User: Which surface of the bacterial UPF0235 protein E6K62_05540 does this minibinder cover?

Target: MMSPATGKRAAEPYVTISIRVQPRASRNAVVGWTGDSLNIRLMAPPVEGAANASCLKFLADLLDVPSLQLAILHGERSRQKVVRITGLSQEEVYARLKVPHTTLAPGGRGKG

Starting binder: SPRRRKIRRVTRELERRIDESDEEPDVIFERMMKRLHARGEIDDDEFVELARINFRIQRRRRAAAQ

Computed backbone of the complex, before any changes:
């Protein structure tokens, strides 16, 4: 059902971000932003299928959205990837990924 | 440098297309970059660099519209 309040067809939220992956890490973690690229660490090796799925799952969990809202647009076989995110504004994505996030082993005592 | 000039030219064209359209900017970005890359006009590194540039530009435009 289209909203009558807009009078025009509303554009769906659609954000692309550049990500640099550091593979074979001891845990998945957000390192932070370097310029306009997000740096993350992943336990998975930097091979297509496994690393890509791990990357999207990790980001989806951090953004609190279903992983179906994310896709890799470019760099499937590269440590430098471009990811599309739907359903969130750019400000929401940046804010949720700007805060340092240490993903500890299950049952860990990270921030207490 | 020729690479830097290419990036600037592509960026200006991207911004022009965004200004002329009601589509979401990043939909326009994706379509344009995929086309240029498929045609061999930009390489993998340039694709990634343009993604970074687009992210910065859209953040600046949204902040300016506040």
């Amino acid at each position: 059902m289209m909203s009558p309040a807009t009078g025009k067809r509303a554009a769906e939220p659609y954000v692309t971000i550049s990500i640099r992956v550091q593979p074979r890490a001891s845990r998945n973690a957000v390192v932070g932003w370097t310029g306009d690229s997000l740096n993350i660490r992943l336990m998975a090796p930097p091979v297509e299928g496994a690393a890509n799925a791990s990357c999207l799952k990790f980001l989806a969990d951090l953004l609190d959205v279903p992983s179906l809202q994310l896709a890799i647009l470019h760099g499937e076989r590269s440590r430098q990837k471009v990811v599309r995110i739907t359903g969130l504004s750019q400000e929401e994505v940046y804010a949720r990924l700007k805060v340092p996030h240490t993903t500890l082993a299950p049952g860990g005592r990270g921030k207490g | 440098s020729p690479r830097r000039r290419k990036i600037r030219r592509v960026t200006r064209e991207l911004e022009r297309r965004i200004d002329e359209s009601d589509e979401e900017p990043d939909v326009i970005f994706e379509r344009m970059m995929k086309r240029l890359h498929a045609r061999g006009e930009i390489d993998d590194d340039e694709f990634v660099e343009l993604a970074r540039i687009n992210f910065r530009i859209q953040r600046r435009r949204r902040a300016a519209a506040q």

Advisor: Its second and third helices lie across the target's strands, including Y14 to I17, H74 and V82, and reach a loop at D36 and a helix bearing Q90 and Y94. Every structure and effect on binding here is computed from a modelled interface, not measured.

User: What does D26F do in the binder's second helix?

Advisor: The predicted effect is positive, making this the current lead. Phenylalanine gives up aspartate's hydrogen bond to the target's T16 backbone, but still rests on Y14, V15 and T16 and reaches Q90. The broader packing probably outweighs the lost bond.

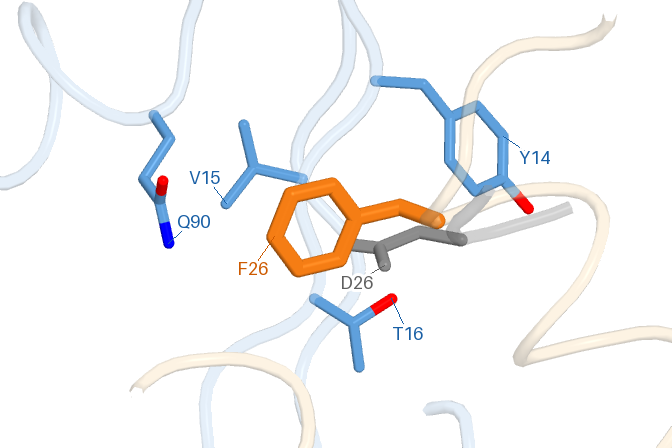
D26F beside target Y14, V15, T16 and Q90, with the old side chain gray, the new one orange and target residues blue. The close-ups each come from a single predicted structure, whose polar contacts are dashed; the description keeps to bonds found in a majority of the models.

User: And V27A+V48P?

Advisor: Predicted affinity is higher, so both edits stay. Position 27 still touches target Y14, and 48 still touches target Q80, while binder K34 now sits near the like-charged target R84. These contacts don't explain the gain.

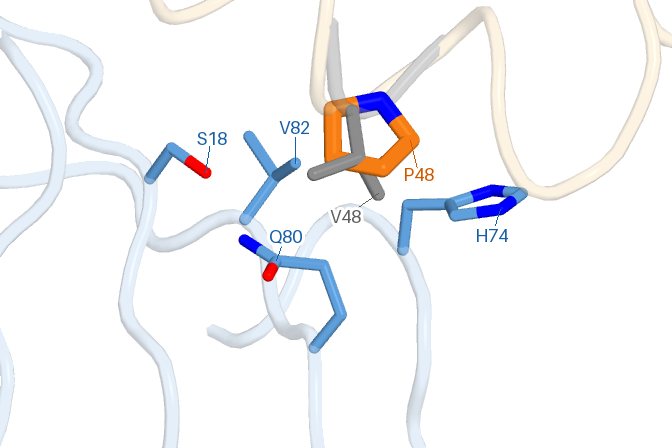
V48P beside target S18, H74, Q80 and V82.

User: What about D44Y+R62V?

Advisor: The predicted effect is strongly negative. In the current lead, D44 hydrogen-bonds to target H74, and R62 to target Q90. The variant has no reliable placement; losing either polar link could be responsible.

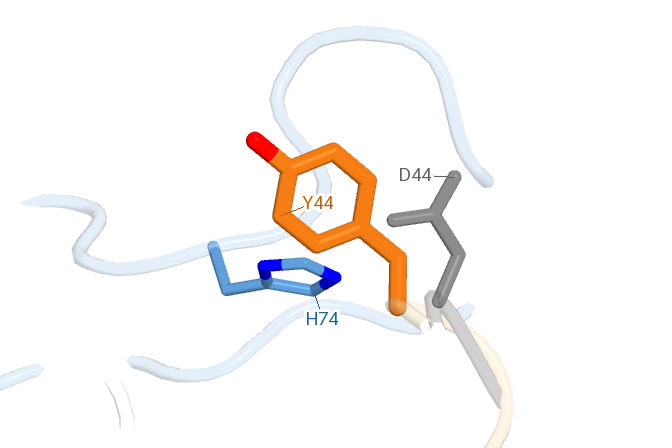
D44Y beside target H74.

User: How does F47S fare?

Advisor: Predicted affinity is far lower. F47, in the binder's third helix, lies against target H74 and V82. Small, polar serine probably leaves that patch uncovered, and no dependable binding mode emerges.

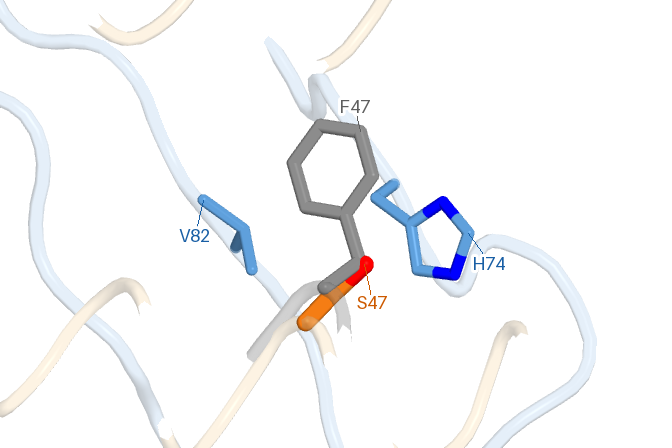
F47S beside target H74 and V82.

User: And F55Q, further along that helix?

Advisor: Its predicted effect is negative. Phenylalanine nestles among target I17, W33, Q90 and Y94. Glutamine adds hydrogen bonds to Y94 and the backbones of S18 and D36, but packs only against I17, and binder R56 stops packing against target D36. The new bonds seem a poor trade for an aromatic ring.

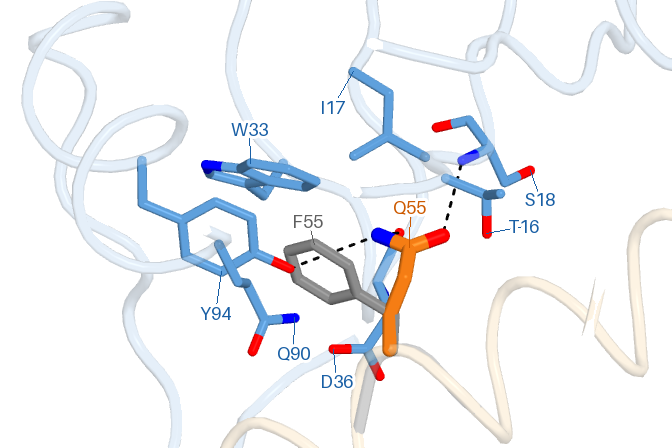
F55Q among target I17, S18, W33, D36, Q90 and Y94.

User: What happens with H37S+R62A?

Advisor: Predicted affinity is about the same, and the current lead stays. At binder position 37, serine only grazes target H74, where histidine rests against it. Alanine loses arginine's contacts with target Q90 and E91, so both original side chains appear dispensable.

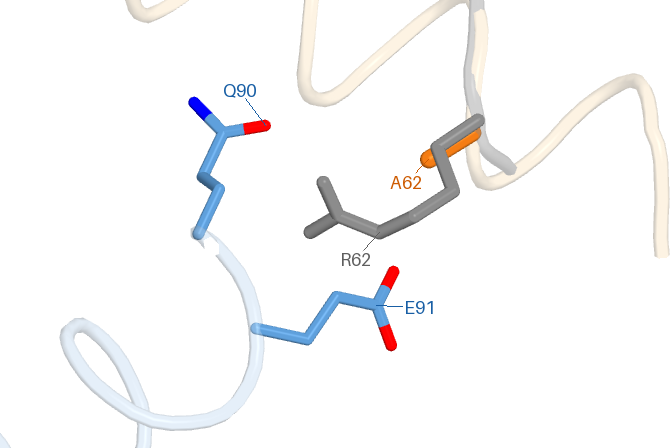
R62A near target Q90 and E91.

User: And the step with E24M+R52L?

Advisor: It has a large negative predicted effect. Binder loop position 24 shifts from target Y14 to A11, E12 and P13. Leucine at 52 keeps target D36 and S37 but loses S18, and binder F55 leaves target W33. Either edit could be loosening the fit.

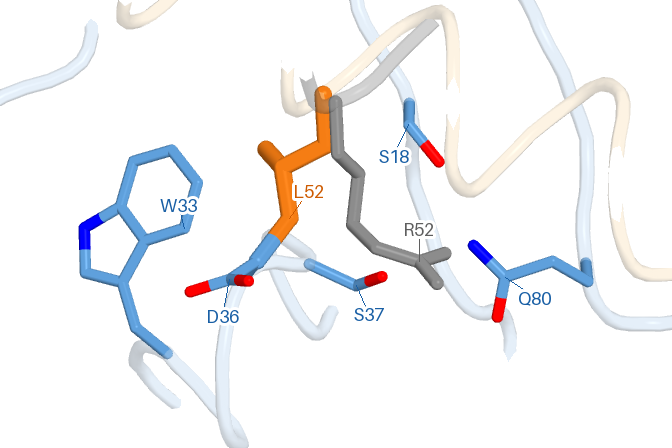
R52L among target S18, W33, D36 and S37.

User: What does K34H+F47L do?

Advisor: Predicted affinity is much lower, with no trustworthy pose. Histidine should ease any repulsion from target R84, so I suspect leucine poorly replaces the flat ring on target H74 and V82, though this step doesn't separate the edits.

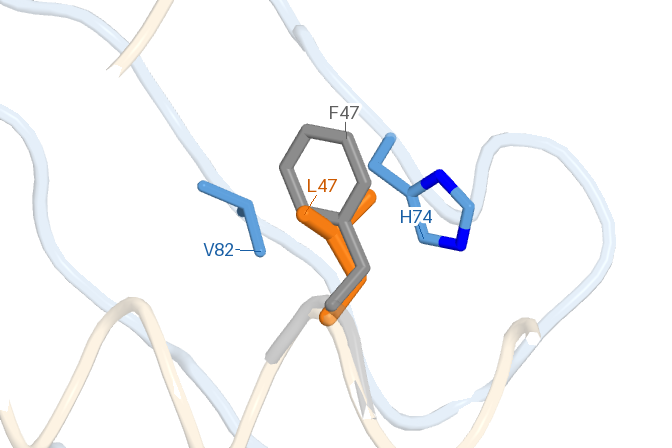
F47L beside target H74 and V82.

User: How about A27V+E46D?

Advisor: The predicted effect is negative. Either residue at 27 touches target Y14, neither at 46 steadily meets the target, and binder P48 gains contact with target V82. The contacts leave the drop unexplained.

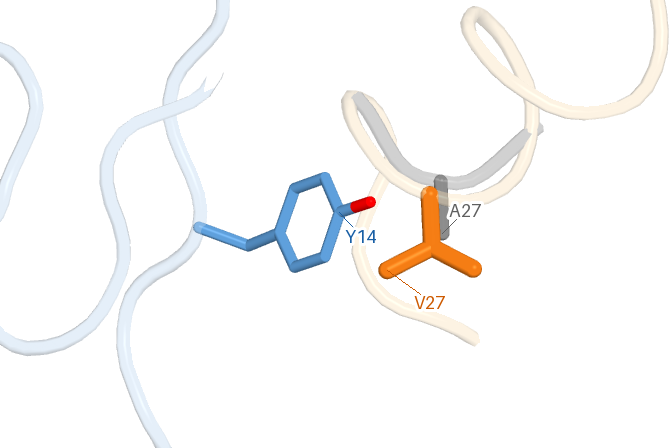
A27V beside target Y14.

User: And F47H?

Advisor: This gives far lower predicted affinity and an uncertain pose. Histidine keeps a ring, but a smaller, more polar one, which probably suits the patch at target H74 and V82 less well.

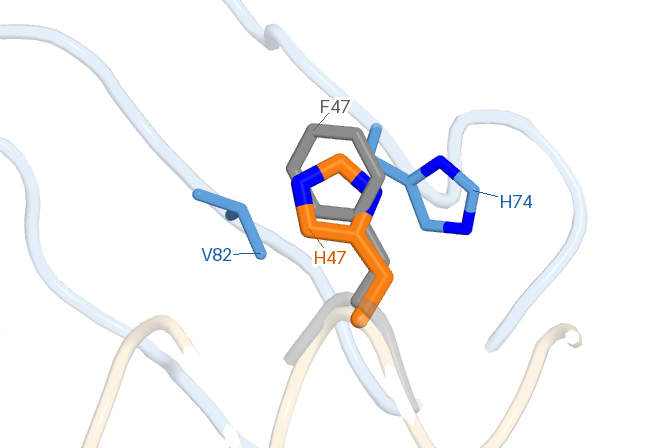
F47H beside target H74 and V82.

User: What comes of E30Q+R56L?

Advisor: The predicted effect is sharply negative. Binder E30 hydrogen-bonds to target Y14, touches L73 and forms a salt bridge with R84, while binder R56 pairs with target D36. Neutral replacements can't form either salt bridge, which may be why the variant has no convincing placement.

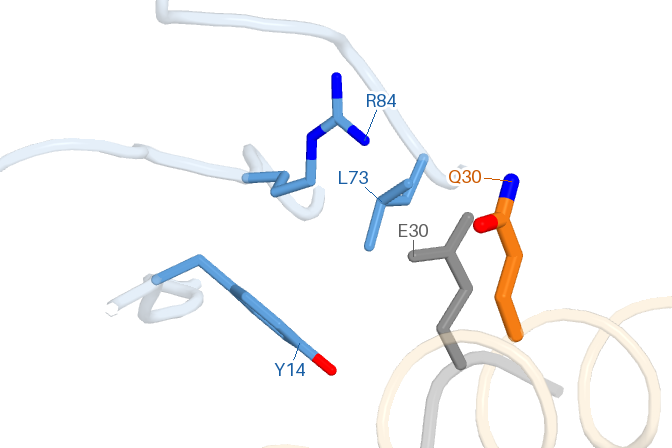
E30Q beside target Y14, L73 and R84.

User: And I18L+F55W?

Advisor: Predicted affinity is higher, and both edits join the current lead. Tryptophan keeps phenylalanine's partners, adds target V15, T16, D36 and V93, and hydrogen-bonds to Y94, although binder F26 and R59 no longer pack against target Q90. The larger ring plausibly fills this site better. Binder position 18 has no lasting target contact before or after, but a contribution from it can't be excluded.

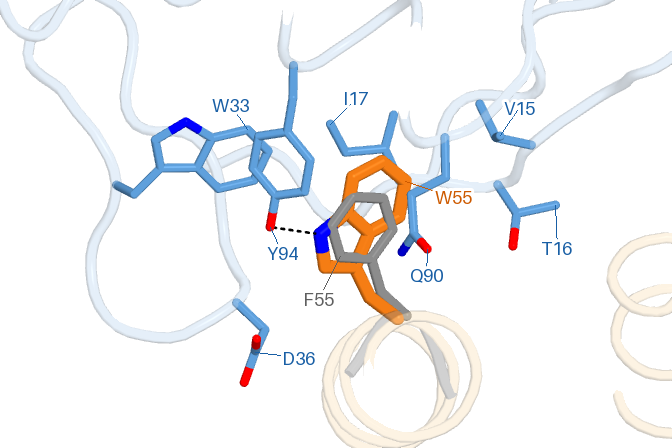
F55W among target V15, T16, I17, W33, D36, Q90 and Y94.

User: What about F26N+R52L?

Advisor: The predicted effect is strongly negative, and the pose is unreliable. The edits remove a ring from target Y14, V15 and T16, and a positive charge from beside target D36. R52L appears in an earlier large drop too, but never alone.

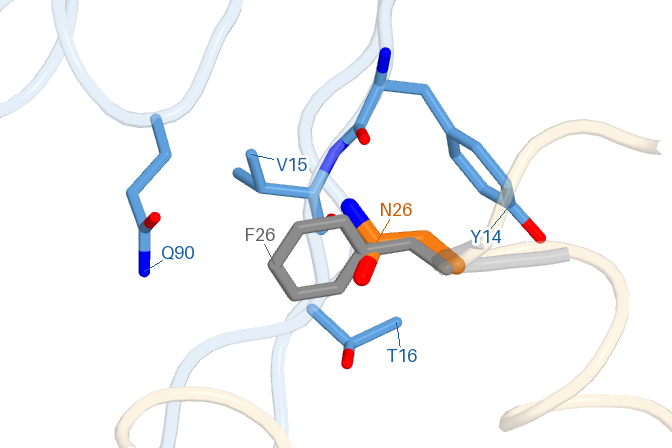
F26N beside target Y14, V15, T16 and Q90.

User: How does D44R+F47W turn out?

Advisor: Predicted affinity is much lower. Binder D44 and F47 both meet target H74, and larger side chains may crowd it, though there is no dependable pose to confirm that.

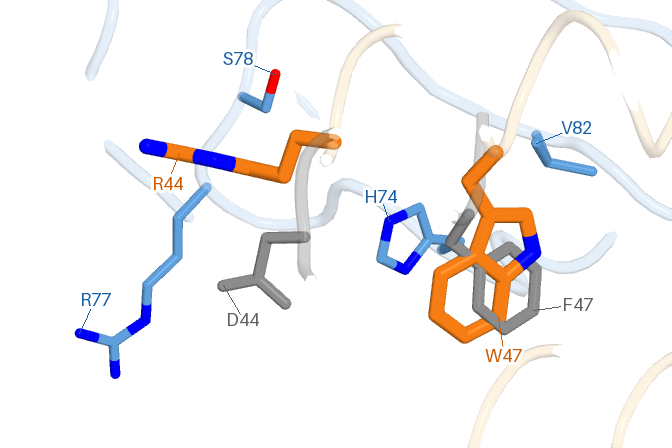
D44R+F47W near target H74, R77, S78 and V82.

User: And R52A+W55M?

Advisor: Here the predicted effect is negative. Alanine keeps target D36 but loses S18 and S37, and methionine's packing shrinks to target I17, W33 and Y94. Binder P48 gains a backbone hydrogen bond to target S18, while binder D44 stops packing against target H74. Reduced coverage is the likely cost.

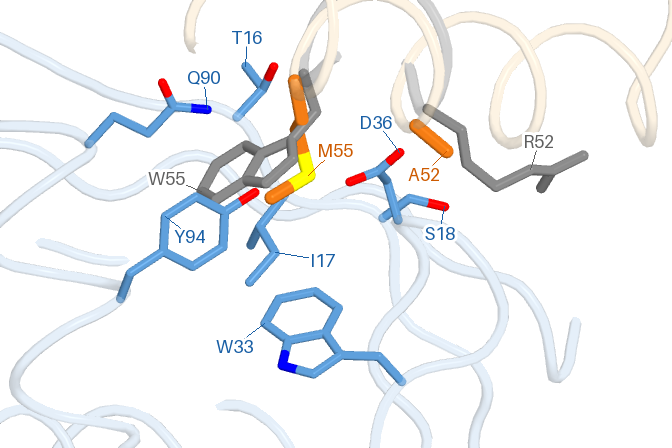
R52A+W55M among target I17, S18, W33, D36 and Y94.

User: What does A51V do?

Advisor: Predicted affinity falls steeply. Binder A51 sits against target V82, and with valine the binder can't be placed with confidence. The gap between helix and strand probably has no room for a branched side chain.

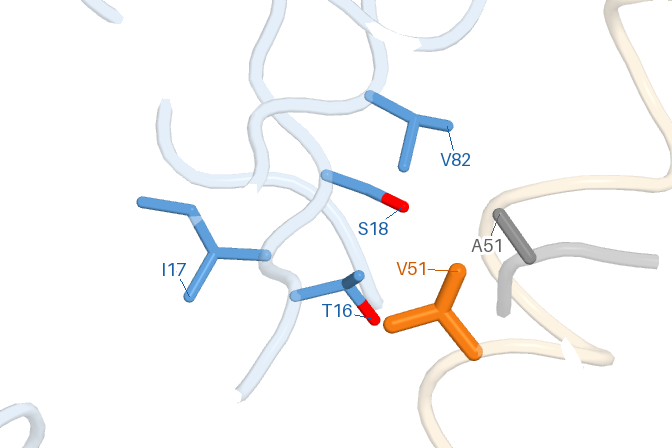
A51V among target T16, I17, S18 and V82.

User: And E30Y+D44T?

Advisor: The predicted effect is large and negative, with no credible pose. The edits remove the acidic groups that bond to target Y14 and R84 at one site and H74 at the other; either loss could matter.

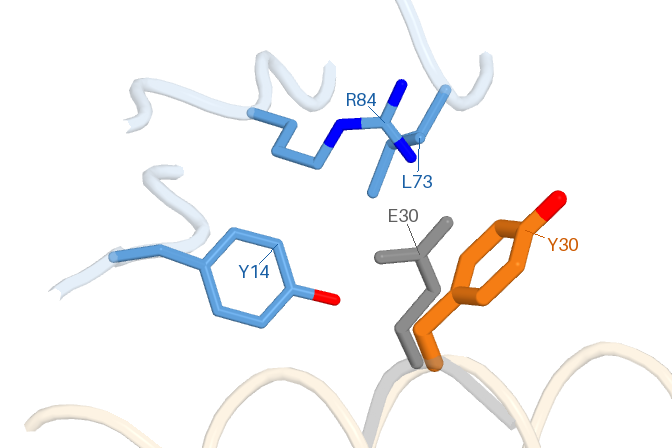
E30Y beside target Y14, L73 and R84.

User: What about E30L+R56A?

Advisor: Predicted affinity is far lower, and the placement is uncertain. As with E30Q+R56L, neither replacement can form the salt bridges to target R84 and D36, suggesting that at least one is important.

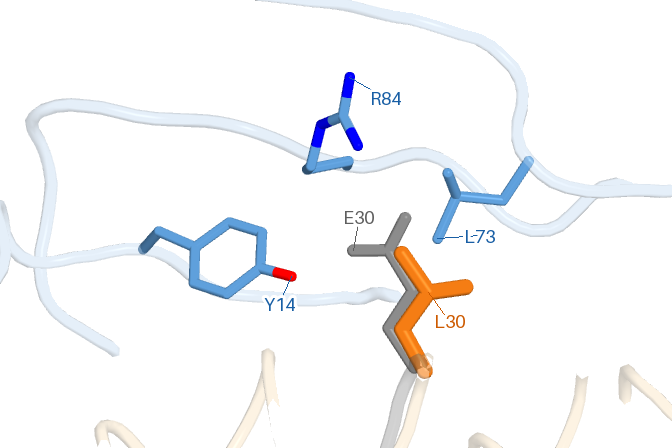
E30L beside target Y14, L73 and R84.

User: Which design is best overall?

Advisor: The current lead, I18L+D26F+V27A+V48P+F55W, has a confidently modelled interface and far higher predicted affinity than the start.

Its sequence: SPRRRKIRRVTRELERRLDESDEEPFAIFERMMKRLHARGEIDDDEFPELARINWRIQRRRRAAAQ

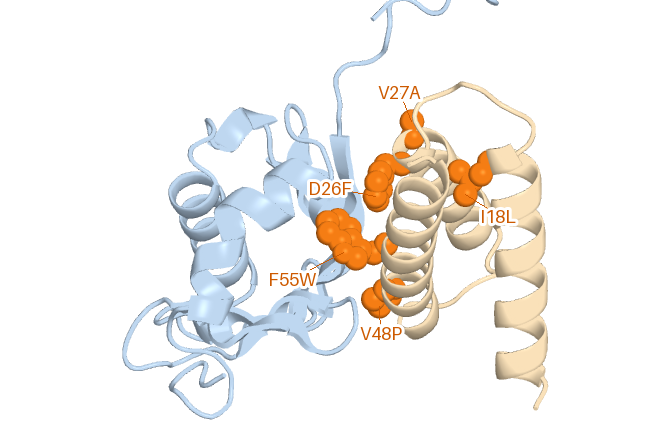
The final complex, with the target pale blue, the binder pale orange and side chains that differ from the start as orange spheres.

User: So what does this target want from a binder?

Advisor: The predictions favor aromatic anchors: phenylalanine at 26 over target Y14 to T16, phenylalanine at 47 on target H74 and V82, and probably tryptophan at 55 among target I17, W33 and Y94. Between them, they favor a small alanine at binder position 51.

On the weaker evidence of paired edits, they favor keeping binder E30 opposite target R84, binder D44 at target H74, and binder R52 and R56 beside target D36. Binder H37 and R62 look more forgiving. The predictions argue against replacing F47, enlarging A51, giving up the ring at 55, or neutralizing E30 and R56 together.